Researcher: How does a small helical binder grip a surface that mixes exposed hydrophobic side chains, acidic residues and glycine-rich loops? The target is a ChrR-like cupin domain-containing protein, and the binder has 86 residues.

Target sequence: MALPEVINHQDFLLTLNTNEEQIIKDALPGVDVYPLFLDPENGIWVIRAKFKPGITLPKHFHTGVVHFYTLAGRWNYLEYPDQPQTAGSYLYEPGGSIHTFHCPADSEGADGVMVITGVNVNFDADGNFMFIMDAGWIEQAVVAAAKAQGFTARYIKPGAQARMSDAE

Starting binder: EETEAERIIRAALEAADDRFAGNEDYRRRKDSIIRFLRRYLASAYGEDGFGPRRYSERAFRNVALREVKFFLAHPEEFEDVFERFE

Modeller: It has to cover nonpolar patches while leaving partners for the polar groups it buries. Every structure and binding effect here is computed, not measured.

The binder's F36 and Y40 start against target I132, with Y40 and Y55 hydrogen-bonding to target D134. Its F70 and F78 cover target F61. Each mutant is compared with the reference, meaning the best design so far.

Researcher: Does E to W at position 67, in the binder's third helix, improve recognition of the target?

Modeller: No, predicted recognition worsens sharply. E67 rests against target T63 and hydrogen-bonds to it, whereas the mutant has no reliable placement. Tryptophan's large ring probably cannot replace that polar contact.

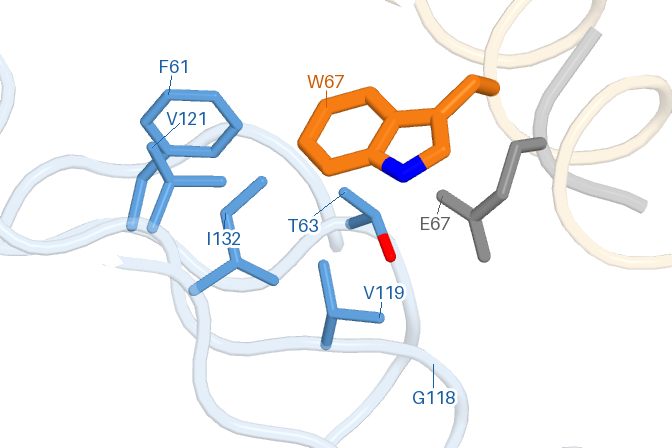
E to W at position 67 near target T63 and V119, with the old side chain gray, the new one orange and target residues blue. Dashes in these pictures mark polar contacts in a single prediction; the text goes by what most predictions agree on, which may be fewer bonds.

Researcher: How does F to M at position 70, in the same helix, compare with the reference?

Modeller: It outperforms it in the predictions and becomes the reference. F70 lies on target F61, T63, G95 and G96; M70 keeps T63 and reaches G64, T117 and G118. A flexible chain may suit this backbone-rich patch better than a rigid ring. The binder also shifts, giving its R54 a salt bridge to target D134 and its R66 a hydrogen bond to target P40's backbone, though S43 and V81 each lose a contact.

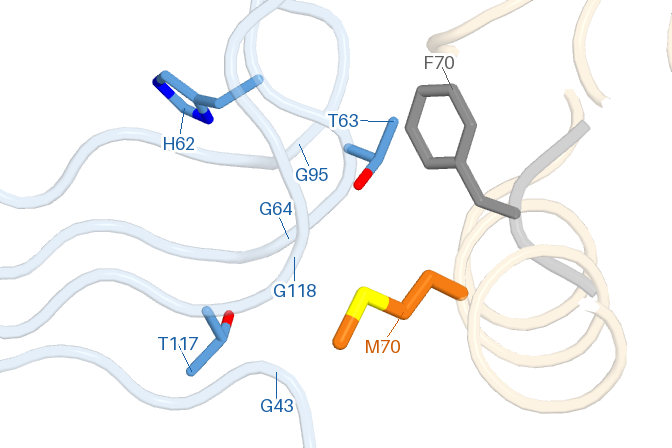
F to M at position 70, with target T63, G64, T117 and G118.

Researcher: Is affinity likely to rise or fall with two loop swaps, R to F at position 53 and H to R at position 74?

Modeller: Likely neither; predicted affinity holds. F53 settles on target P40 and G136, where arginine only grazed Q140. R74 brushes target P94 and G95, where histidine had no lasting contact. Losing the binder's R54 salt bridge may offset these gains. The reference stays.

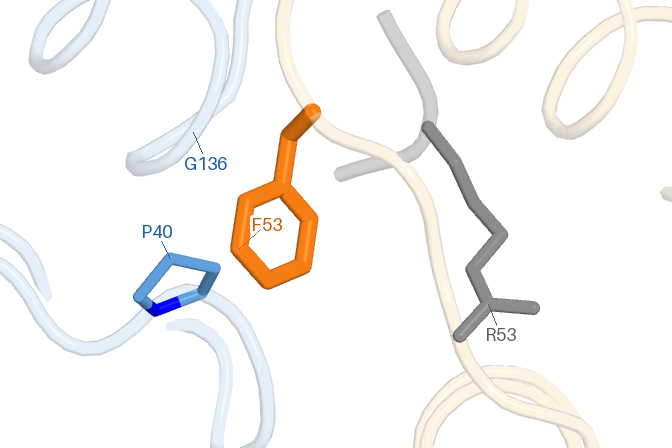
R to F at position 53, with target P40 and G136.

Researcher: Do F to L at position 50, Y to L at position 55 and E to Q at position 67 do anything to binding?

Modeller: Yes, they greatly weaken predicted binding, leaving no dependable pose. The reference has F50 on target F131, Y55 bonded to target D134 and E67 bonded to target T63. Two rings, a hydroxyl and a charge go at once, so no single swap can be blamed.

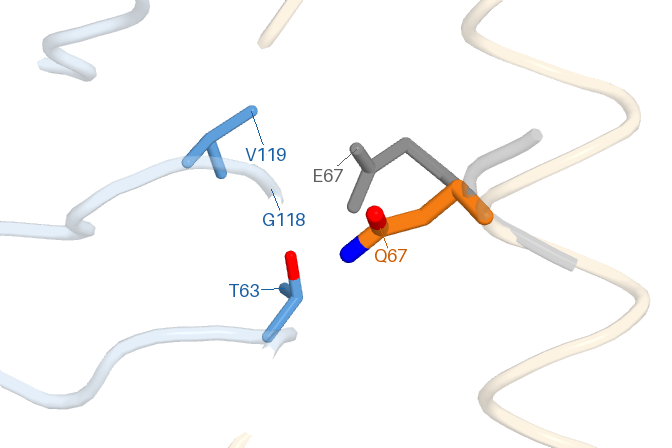
E to Q at position 67, with target T63, G118 and V119.

Researcher: Does the loop swap R to I at position 54 improve recognition?

Modeller: No, computed recognition is about the same, and the swap is not kept. Isoleucine gives up the salt bridge to target D134 and packing on G136 and W137. The binder's neighboring R53 takes over the bridge and the W137 contact, which probably compensates.

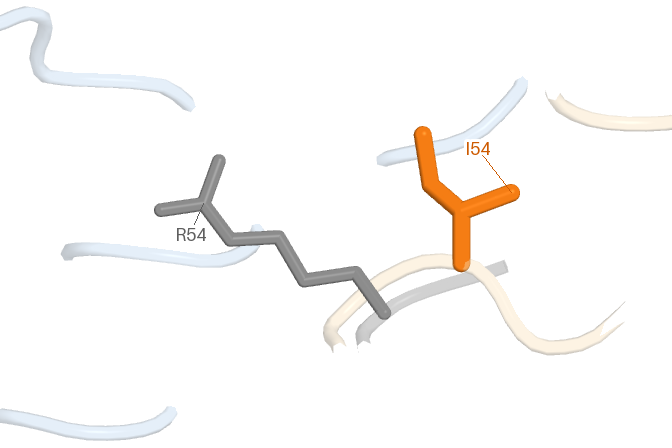
R to I at position 54, with no target residue near enough to be drawn.

Researcher: How does the mutant with S to T at position 43 and D to L at position 48 compare?

Modeller: Its predicted affinity falls short of the reference. T43, in the second helix, loses serine's faint contact with target I132. L48 gives a previously unengaged loop position contacts with target W137 and Q140. However, the binder's R54 and Y55 both lose their bonds to target D134, and leaving that carboxylate with fewer partners may outweigh the new packing.

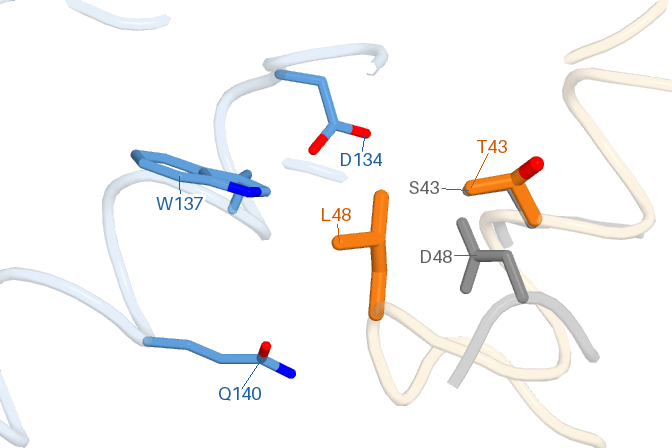
D to L at position 48 and S to T at position 43, with target D134, W137 and Q140.

Researcher: Would G to P at position 51, R to F at position 53 and H to R at position 74 gain or lose affinity?

Modeller: They are predicted to gain, and all three carry forward. F53 now spreads over target D134, G136, W137 and Q140, while R74 skims target T63 and G95. The same two swaps were neutral without proline, so P51 makes the difference in this combination. Like the glycine, it only grazes target Q140; it may instead stiffen the loop and position F53.

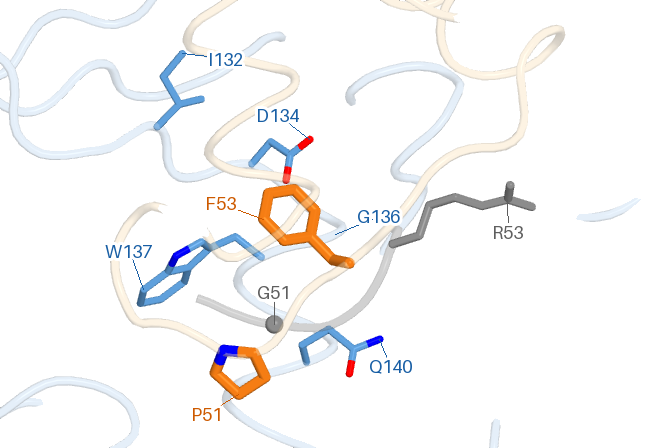
R to F at position 53 and G to P at position 51, with target D134, G136, W137 and Q140.

Researcher: Do E to K at position 77 and V to I at position 81, in the fourth helix, affect binding?

Modeller: Yes, they strengthen predicted binding, and both enter the reference. K77 hydrogen-bonds to the backbone of target G96, which glutamate hardly reached; lysine can donate to a carbonyl, as glutamate cannot. The larger I81 keeps target F61 and trades I98 for F123, while the binder's F85 gains target F129. Either swap could drive the gain.

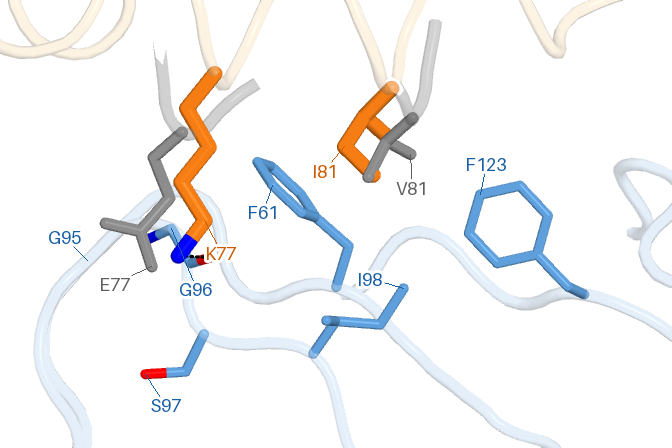
V to I at position 81 and E to K at position 77, with target F61, G96 and F123.

Researcher: Do F to T at position 53, V to Y at position 63 and R to E at position 66 improve recognition?

Modeller: No, predicted recognition is far worse, with no convincing pose. In the reference, F53 covers target P40, G136 and Q140, V63 touches target E41, and R66 bonds to the backbone of target P40 and E41. Glutamate cannot donate those bonds and may repel target E41, though the lost ring or bulky tyrosine could matter too.

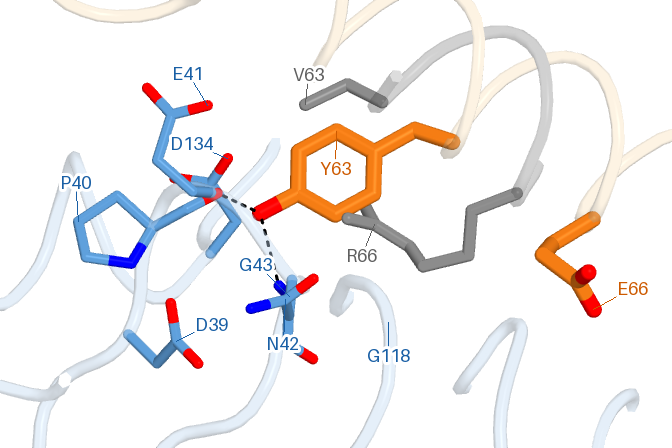
V to Y at position 63 and R to E at position 66, with target P40, E41, N42 and G43.

Researcher: How do F to Q at position 36, F to R at position 78 and I to N at position 81 compare with the reference?

Modeller: They fall far short in the predictions, and the binder's placement becomes uncertain. F36 covers target I132, F78 covers target F61, T63 and G96, and I81 spans target F61 and F123. Three polar replacements probably strip away too much hydrophobic contact.

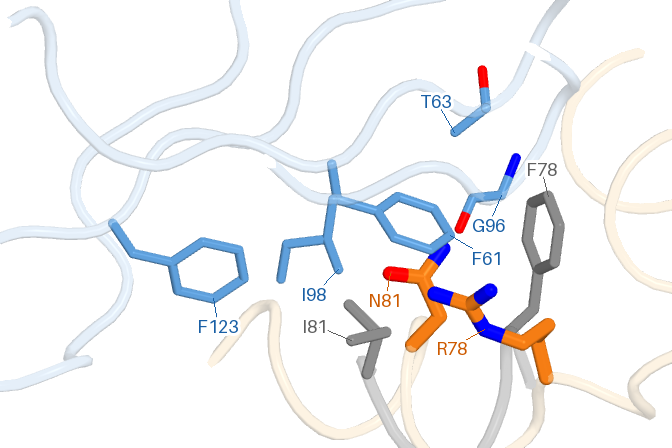
F to R at position 78 and I to N at position 81, with target F61, G96 and F123.

Researcher: Is a gain or loss likely from F to V at position 50 with I to W at position 81?

Modeller: A large loss is predicted. V50 no longer holds target F131 and W137, and W81 keeps target F61 but exchanges F123 for I98. The binder's K77 also loses its hydrogen bond. Valine may be too short, tryptophan too bulky, or both.

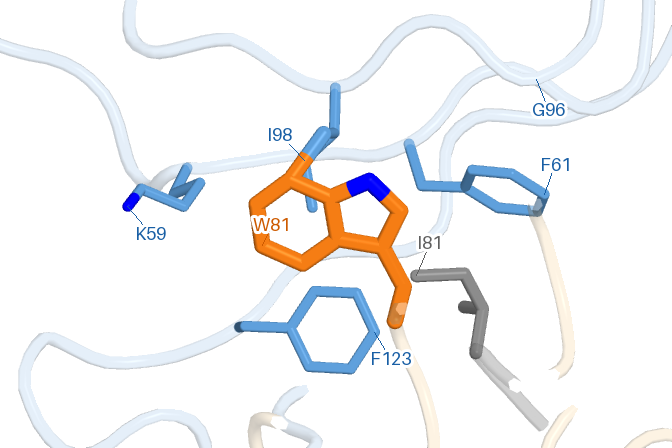
I to W at position 81, with target F61, I98 and F123.

Researcher: Do K to L at position 77 and F to Q at position 78 change binding at all?

Modeller: Yes, they weaken it in the model. L77 still touches target G96 but cannot supply lysine's hydrogen bond, and Q78 lets go of target F61, T63 and G96. Both losses plausibly contribute.

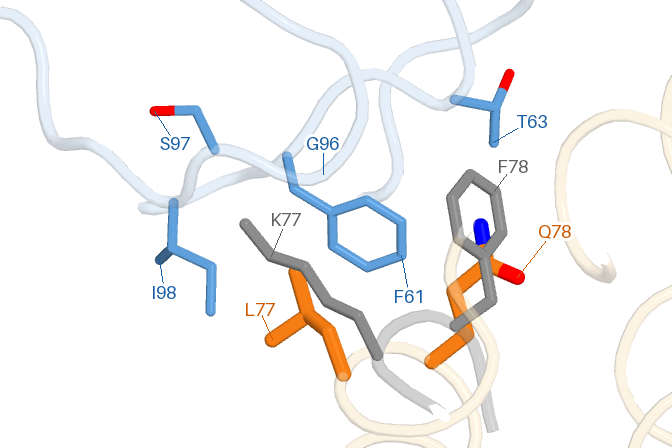
F to Q at position 78 and K to L at position 77, with target F61, T63 and G96.

Researcher: Does recognition improve with A to S at position 59 and E to R at position 86, the binder's last residue?

Modeller: No, predicted recognition is essentially unaffected, so neither is kept. S59, in the third helix, turns alanine's packing on target E41 into a hydrogen bond, which may gain little over bonding to water. R86 only brushes target N128, where glutamate made no lasting contact.

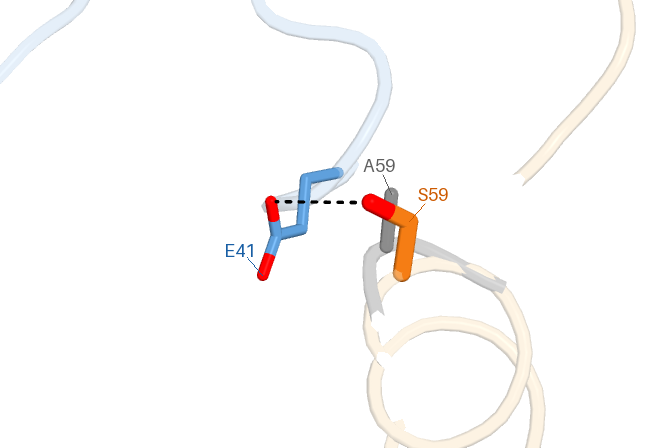
A to S at position 59, with target E41.

Researcher: How do R to L at position 39 and Y to I at position 40, in the second helix, compare?

Modeller: Their predicted affinity is far below the reference's. L39 rests on target F129, which arginine only skimmed. I40 keeps target I132 but loses V119 and D134, including the hydrogen bond. That suggests tyrosine's combined ring and hydroxyl matter, although the swaps are not separated.

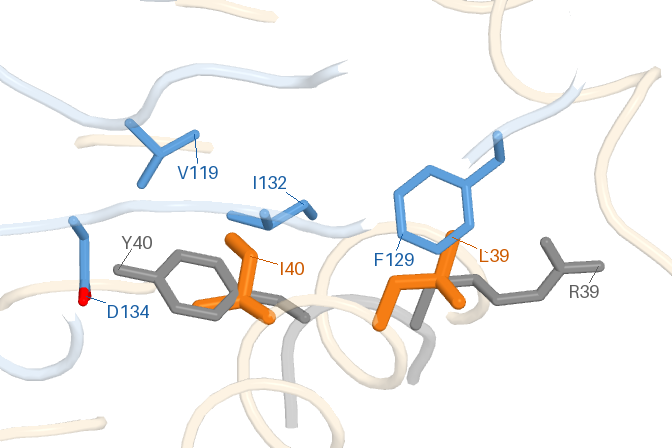
Y to I at position 40 and R to L at position 39, with target V119, F129, I132 and D134.

Researcher: Would F to G at position 36 with A to D at position 59 gain or lose affinity?

Modeller: They are expected to lose a great deal, and no trustworthy pose emerges. Glycine removes the ring covering target I132 and can loosen a helix. Aspartate puts a negative charge where alanine touches target E41. Either could be responsible.

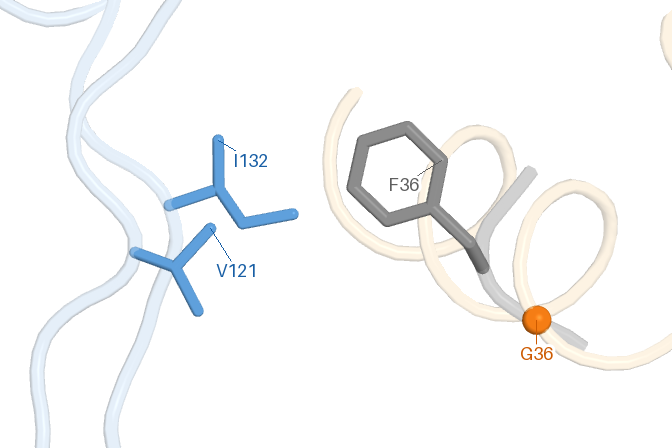
F to G at position 36, with target V121 and I132.

Researcher: Do F to L at position 53 and R to K at position 74 do anything to binding?

Modeller: Yes, modelled binding weakens. L53 retains target G136 but loses P40 and Q140. K74 bonds to the backbone of target T63 instead of G95, and the binder's K77 loses its bond to target G96. Even conservative swaps seem to miss the reach of the ring or of arginine.

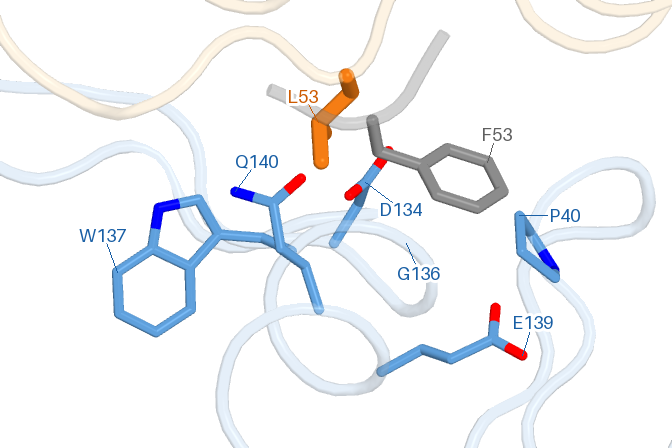
F to L at position 53, with target P40, G136 and Q140.

Researcher: Do F to K at position 50 and F to H at position 78 improve recognition?

Modeller: No, computed recognition worsens. K50 abandons target F131 and W137. H78 hydrogen-bonds to target G96's backbone but leaves F61 and T63, while the binder's K77 loses G96. Exchanging one donor for another probably cannot repay the lost aromatic packing.

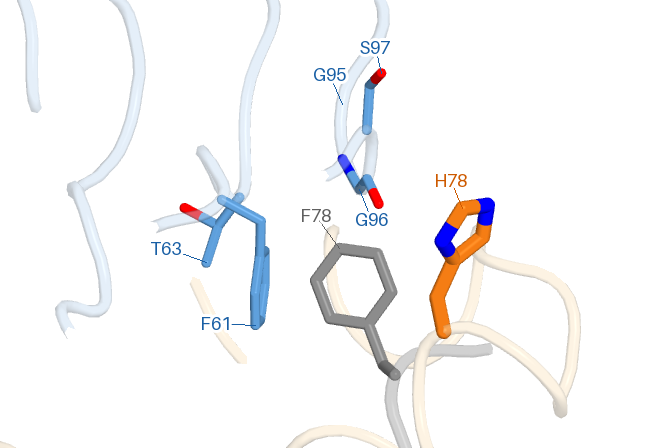
F to H at position 78, with target F61, T63 and G96.

Researcher: How does the mutant with F to Y at position 53 and A to I at position 59 compare?

Modeller: It outperforms the reference in the predictions and replaces it. Y53 keeps target G136 and Q140, trades P40 for W137, and hydrogen-bonds to the backbone of I132, presumably through its added hydroxyl. I59 rests on target E41 as alanine does, and the binder's Y55 gains a bond to target G136's backbone. The credit cannot be divided between the swaps.

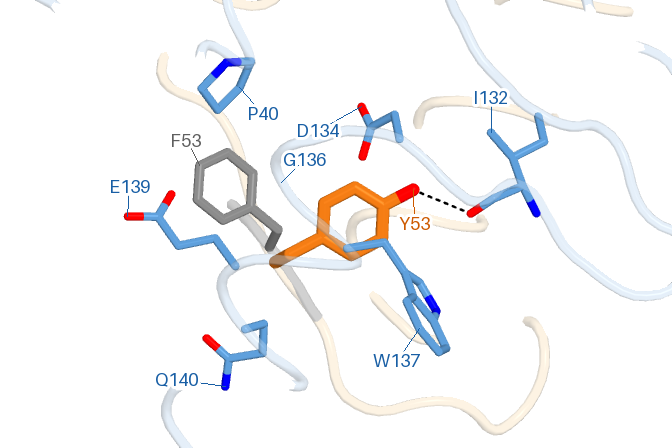
F to Y at position 53, with target I132, G136, W137 and Q140.

Researcher: Which design is best overall, and what does this target want?

Modeller: That last mutant, which carries P51, Y53, I59, M70, R74, K77 and I81. It has a confident modelled interface and far better predicted binding than the start.

Final binder: EETEAERIIRAALEAADDRFAGNEDYRRRKDSIIRFLRRYLASAYGEDGFPPYRYSERIFRNVALREVKMFLARPEKFEDIFERFE

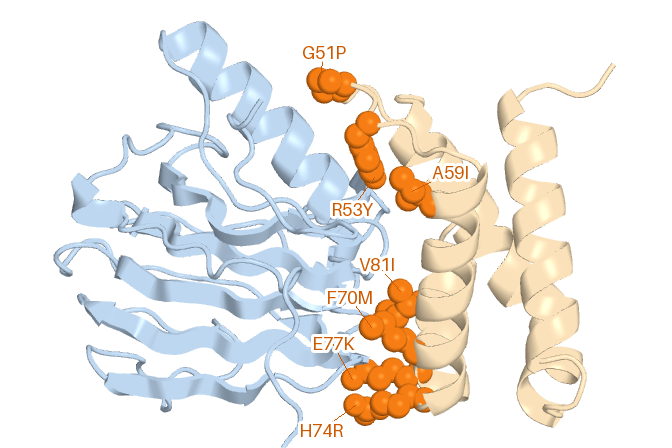
The final complex, with the target pale blue, the binder pale orange and side chains that differ from the start as orange spheres.

The predictions favor binder aromatics on the nonpolar patches: F36 on target I132, F50 and Y53 around target W137, and F78 on target F61, with the mid-sized I81 alongside. They favor flexible methionine at position 70 and, together with the swaps at 53 and 74, proline at 51.

The preferred designs also satisfy polar groups. The binder's Y40 and Y55 bond to target D134, its E67 to target T63, and its R66, R74 and K77 to exposed target backbone.

The predictions argue against shrinking the aromatics or replacing them with polar residues, putting tryptophan at 67 or 81, placing acids near target E41, and taking partners from target D134 without replacement. Most of these lessons come from combined swaps, so they are less certain for any single position.